Mutants of a nanobody designed against Listeria innocua DhaM

The target was DhaM, the phosphoryl donor subunit of PEP-dependent dihydroxyacetone kinase 2 from Listeria innocua serovar 6a.

Target sequence: MISIVLVSHSQKITEGLQEMIVEMVGDTVHIISSGGTGDGRLGTNALMIADNIATCTNSEHIYIFCDIGSAILSAETALELLDTELLEKTTIIDAPLVEGAFTAAVQSLVNPSKEAILQELTNVH

Starting nanobody, numbered sequentially along the chain: QLQLVESGGGLVQPGGSLRLSCEASGFTLRGRDTGWYRQAPGKQRELVAFIFSGGRSIYADSVKGRFTISRDNAKNTVYLQMNSLRPEDTAIYYCATVSLRIDEGPLVYAYWGKGTPVTVSS

Modelled complex:
Amino acid sequence: MISIVLVSHSQKITEGLQEMIVEMVGDTVHIISSGGTGDGRLGTNALMIADNIATCTNSEHIYIFCDIGSAILSAETALELLDTELLEKTTIIDAPLVEGAFTAAVQSLVNPSKEAILQELTNVH
Amino acid sequence: QLQLVESGGGLVQPGGSLRLSCEASGFTLRGRDTGWYRQAPGKQRELVAFIFSGGRSIYADSVKGRFTISRDNAKNTVYLQMNSLRPEDTAIYYCATVSLRIDEGPLVYAYWGKGTPVTVSS
């Protein structure tokens, strides 16, 4: 099982993207909405992102997708909060939020290995 | 009415072949990502093969080398060629298509077909 963490300044964006991906991949991929501040405002919350990553204890790898540059900075800050075991299996992906997360999720259904997922992500622009 | 219709299923002996068709009505498959899924009784639906809008295809390990997904935009159809069929391939096969980009006109994000049954029986 893999986990995909969605980061945006809008909780509604990450919840909507979660809904779209789950339509095609079901419950076999752990899709986590981590947008917004956690209290309904626009923004990011590195503590919330890190807490969400920490729930992924059974994942072989954790992939973070972000919509814009300041969300990437928050995701990077969240990585600094992780213990070593989680940090070693967490990767921030340089790919578009919607197309990248969808591709990683669908690819994981046929082969969840990190190598296969990263290879398929090279086809996303 | 906008819909996906699967056809080509049926009863076949082990080692036989079938070609499934997924034809879209009322909208185009051009530019969409399309997949074949299957569900055997009592099991979860699983992805069998997927073709991305750019033409790259991926396959479940259980069907690699035996199944081929392809798209014919002129016929508005996605195919699943199934060779060397095994009893384990028995399932209802569904096609589903999505668009992550706006191509033409108002389209629903995802369409699912109603399924076509495939039985591989000795």

All structures and binding outcomes were computed predictions, and none was tested by experiment.

Per the model, A110Y in CDR3 probably impaired recognition of the target severely. Binder A110 had only grazed target E23 and M24, and with tyrosine there the complex could not be placed reliably. A rigid aromatic ring may have been too bulky for that space. The starting design remained the incumbent.

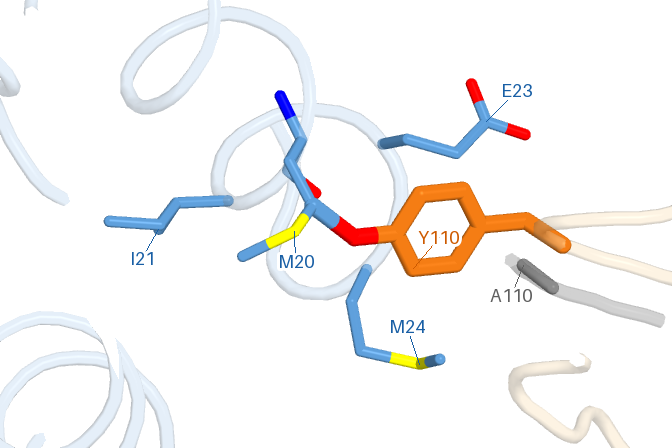
A110Y near target M20, I21, E23 and M24, with the old side chain in gray, the new one in orange and target residues in blue. Throughout, dashed lines are the polar contacts of just the one model drawn; some don't hold up in repeat predictions, and the text doesn't count them.

When introduced together, the CDR3 mutations L100Y and A110H were predicted to impair binding greatly. Binder L100 had rested against target E99 and F102, and A110 had lain near target E23 and M24, but the mutant had no dependable pose. A ring at 110 may again have been hard to fit, although the tyrosine at 100 could also have been responsible. Neither was kept.

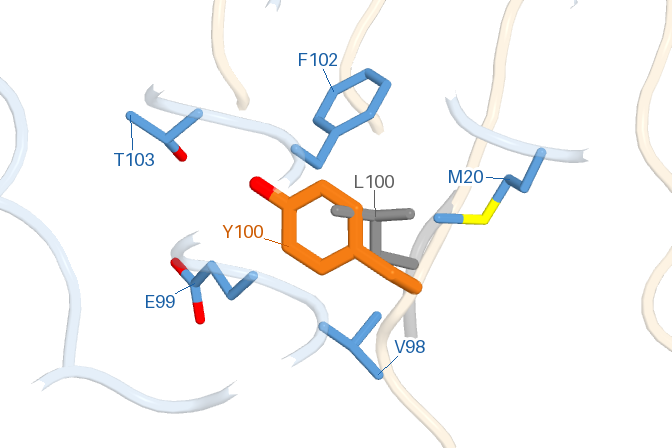
L100Y with target M20, V98, E99, F102 and T103.

In silico, R101T, V108F and Y109P in CDR3 sharply lowered the expected affinity. Binder R101 had formed a salt bridge with target E99, while binder V108 had no stable contact. Binder Y109 had lain against target M20 and E23 and hydrogen-bonded to the M20 backbone. No reliable complex emerged, perhaps because a charge pair was removed or proline distorted the loop. The effects could not be separated, and the mutant was discarded.

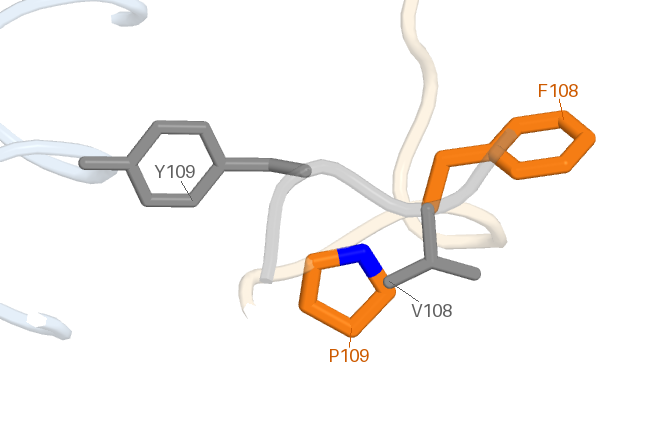
Y109P and V108F, with the old binder superposed on the new pose and no target residue near enough to draw.

Per the model, F52W in CDR2 with V98L in CDR3 probably impaired recognition. Binder F52 had contacted target T103 and E120; the larger tryptophan reached target F102, T103 and V106 and hydrogen-bonded to E120. Binder L98 met target M24 and F102, as valine had. However, binder I58, L100 and Y109 lost contact with target V106, E99 and E23, respectively, suggesting that the added bulk displaced neighbours. The incumbent stood.

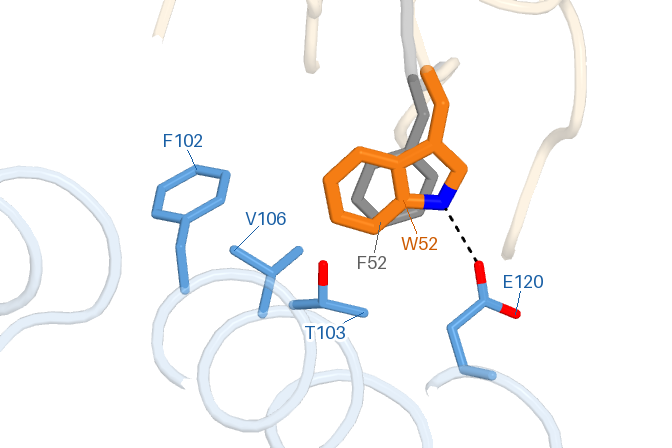
F52W with target F102, T103, V106 and E120.

Introduced together, D33Y in CDR1, S57T in CDR2 and V108F in CDR3 were predicted to improve binding. Binder D33 had only brushed target F102, whereas Y33 lay against target E99 and F102 and hydrogen-bonded to E99. Binder F108 reached target G16, L17, M20 and V98, where valine had made no lasting contact. Position 57 stayed out of the interface. Binder A96 also gained target M24, although binder Y109 lost its hold on target M20. The two rings plausibly buried more nonpolar surface, and removing an aspartate may have suited this acidic face, but no mutation could be credited alone. The triple mutant became the incumbent.

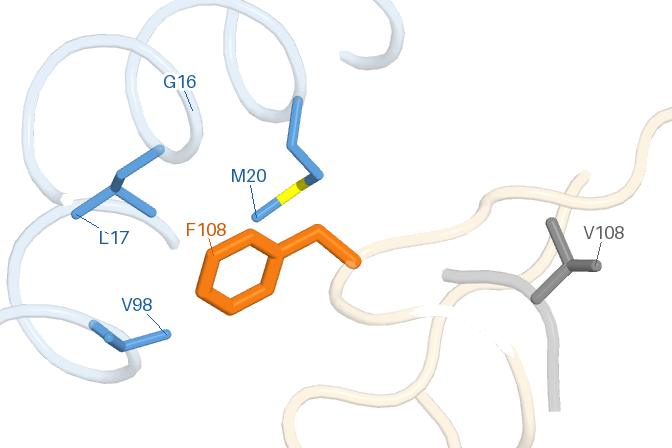
V108F with target G16, L17, M20 and V98, the old binder superposed on the new pose.

In silico, A110K in CDR3 left the expected affinity about unchanged. Lysine kept alanine's contact with target E23 and added salt bridges to target E19 and E23, so a flexible chain apparently fitted where rings had fared poorly. The gain may have been offset as binder Y33 and L100 both lost packing against target E99. This mutant was not carried forward.

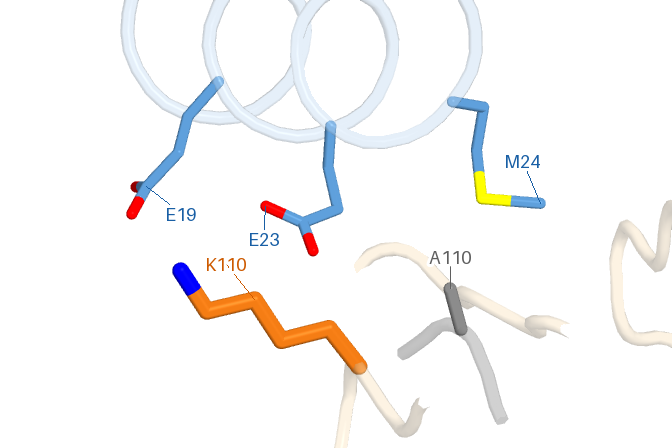
A110K with target E19, E23 and M24.

Per the model, F52K in CDR2 probably weakened recognition by a large margin. The binder exchanged an aromatic contact with target T103 for a salt bridge to target E120. Binder I58, A96 and F108 also parted from target V106, M24 and L17, respectively, though other contacts formed. A charge pair was seemingly a poor substitute for a ring lying against the target helix, and F52 was retained.

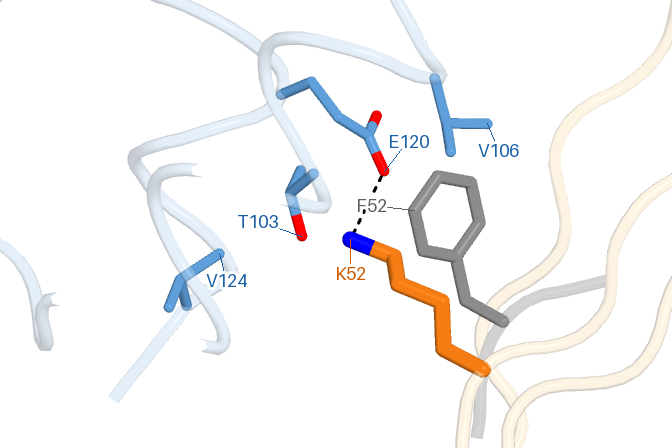
F52K with target T103, V106, E120 and V124.

When introduced into the incumbent, G54D in CDR2 slightly improved predicted binding. Glycine had made no stable contact, and aspartate only skimmed target N123, which hardly explained the gain. Elsewhere, binder L47 regained target V110, and binder Y109 recovered its packing and backbone hydrogen bond with target M20, while binder Y33 let go of target E99. The benefit may therefore have come from a small resettling of the interface. This mutant became the incumbent.

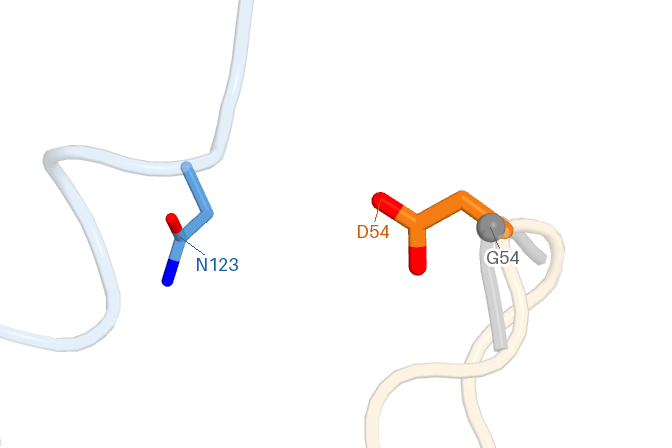
G54D with target N123.

In silico, T28S in CDR1 with P106K in CDR3 did not appreciably alter the expected affinity. Neither position engaged the target consistently before or after mutation, which probably accounted for the tolerance. Changes elsewhere appeared to balance: binder D54 gained a hydrogen bond to target H125, and binder Y109 lost its bond to the backbone of target M20. Neither mutation was adopted.

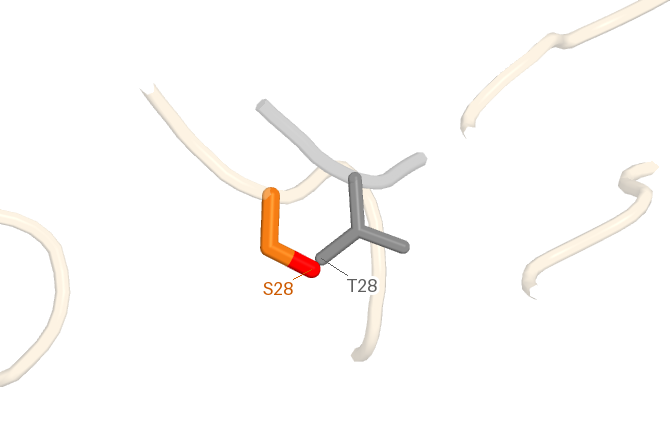
T28S, with no target residue near enough to draw.

Per the model, Y109S and A110E in CDR3 probably impaired recognition. Serine gave up the tyrosine's packing against target M20 and E23 and its hydrogen bond to the M20 backbone. Binder E110 touched target E23, as alanine had, and also M24, but it brought a negative charge close to that of E23. Binder W112 lost its hydrogen bond to the same glutamate. Repulsion was a plausible cause, although this mutant alone could not distinguish it from loss of the ring. The incumbent was unchanged.

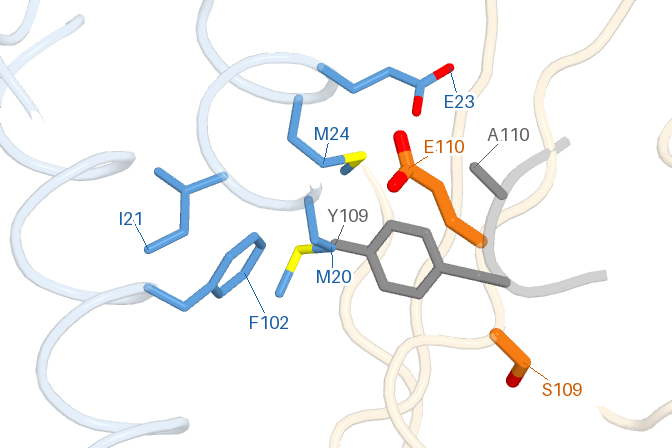
Y109S and A110E with target M20, I21, E23, M24 and F102.

Introduced as a pair, L100F and Y109R in CDR3 had essentially no effect on predicted binding. Binder L100 had contacted target V98, E99 and F102; in a shifted pose, F100 lay against target G16, L17, M20 and V98. Binder R109 kept none of the tyrosine's contacts. Binder Y33 recovered target E99, while binder Y37 lost its packing on target M24. The mutant seemed to trade one set of contacts for a comparable one, and it was not retained.

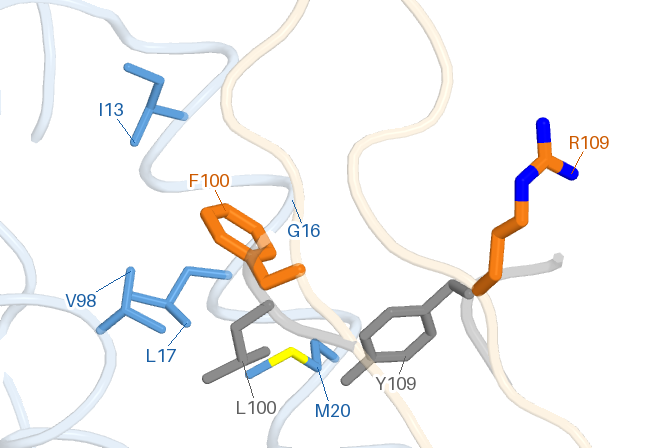
L100F and Y109R with target I13, G16, L17, M20 and V98, the old binder superposed on the new pose.

In silico, Y109S with A110K in CDR3 raised the expected affinity. Serine again surrendered the tyrosine's contacts, but binder K110 added a salt bridge to the packing that alanine had made with target E23. The pose shifted, restoring the hydrogen bond from binder Y33 to target E99 and bringing binder F52 onto target F102, while binder L47 and I58 left target V110. This mutant differed from the Y109S and A110E mutant only at 110, which pointed to a preference for positive over negative charge beside target E23. Since A110K alone had been neutral in an earlier background, its benefit may have depended on S109 or D54. The double mutant became the incumbent.

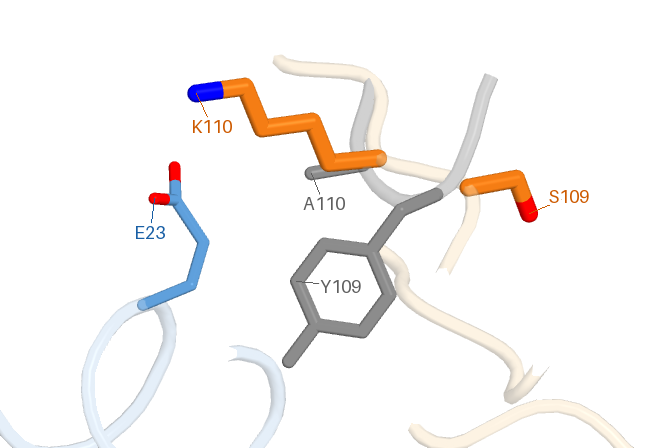
Y109S and A110K with target E23, the old binder superposed on the new pose.

Per the model, F108Y in CDR3 probably left recognition intact. Both rings lay against target E19, M20 and E23, and the tyrosine hydroxyl added a hydrogen bond to E23. That bond may only have repaid the cost of taking water from the two polar groups. The incumbent kept F108.

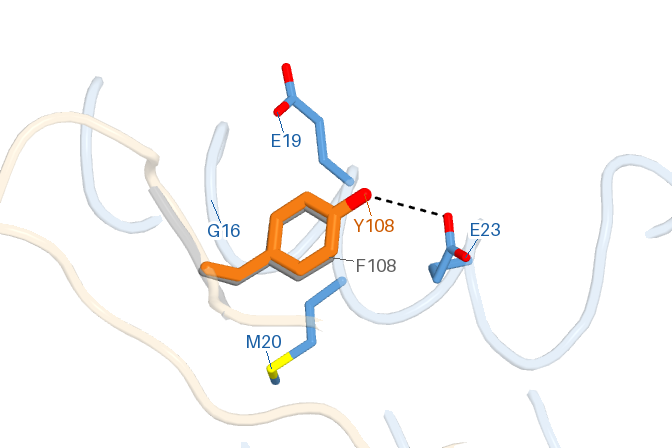
F108Y with target G16, E19, M20 and E23.

When introduced into the incumbent, S99I in CDR3 was predicted to impair binding severely. Binder S99 had made marginal contact with target M20, and isoleucine made none that persisted. Binder Y37 and A96 lost their packing against target M24, and binder R56 its packing against target T103, though new contacts appeared elsewhere. The contacts at 99 did not explain so large a loss; the branched side chain may have reshaped the loop. The mutation was rejected.

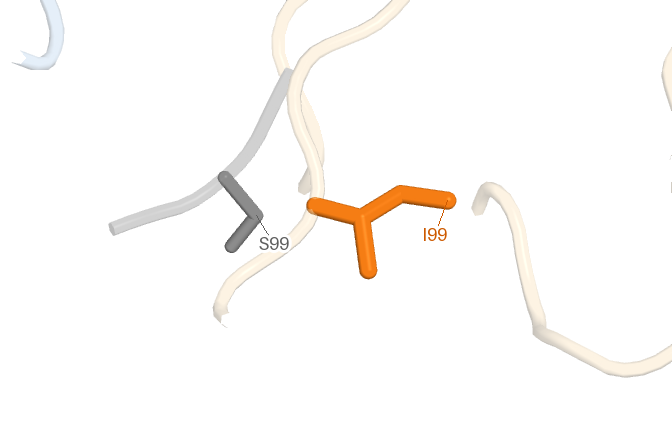
S99I, with the old binder superposed on the new pose and no target residue near enough to draw.

In silico, F50V in CDR2 with A96W in CDR3 greatly lowered the expected affinity. Binder F50 had spanned target M24, F102 and V106, whereas valine scarcely reached V106. Binder W96 kept alanine's contact with target M24 and added F102, but binder Y33 lost target E99 and binder F52 lost target V106. A hollow at 50, crowding at 96, or both may have disrupted the hydrophobic centre. The incumbent was retained.

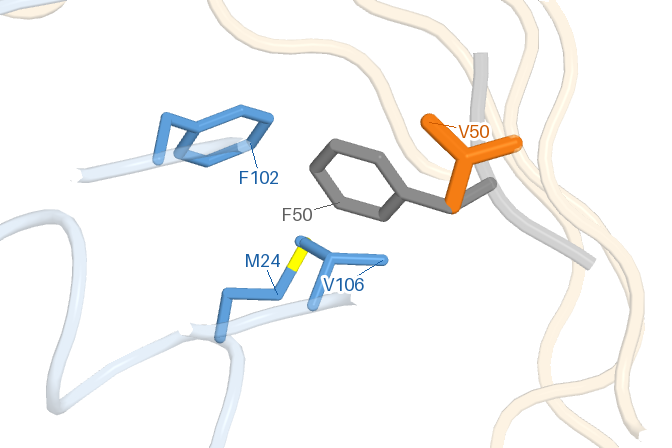
F50V with target M24, F102 and V106.

The best design overall carried D33Y, G54D, S57T, V108F, Y109S and A110K. Its interface was modelled with confidence, and its predicted binding was far better than that of the starting nanobody.

Final sequence: QLQLVESGGGLVQPGGSLRLSCEASGFTLRGRYTGWYRQAPGKQRELVAFIFSDGRTIYADSVKGRFTISRDNAKNTVYLQMNSLRPEDTAIYYCATVSLRIDEGPLFSKYWGKGTPVTVSS

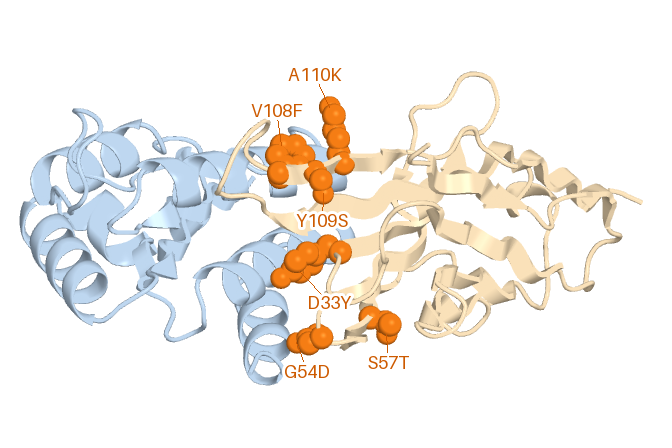
The final complex, with the target in pale blue, the binder in pale orange and side chains that differ from the start as orange spheres.

Overall, the predictions favored a binder that covered the hydrophobic helical patch at target M20, M24, F102 and V106. Aromatic binder residues Y33, Y37, F50, F52 and F108 carried that packing, supported by aliphatic I58, A96, V98 and L100, and tyrosine served equally well at 108. The surrounding glutamates were matched by positive charges and hydrogen-bond donors: binder K110 and W112 at target E23, and binder R56 and Y33 at target E99. The predictions disfavored lysine at binder position 52, isoleucine at 99, and tyrosine or glutamate at 110. Less certainly, because those mutations came in pairs, they also disfavored shrinking F50 or enlarging positions 52, 96 and 98. Added salt bridges and hydrogen bonds did not ensure a gain, and the favored designs kept the central aromatic packing in place.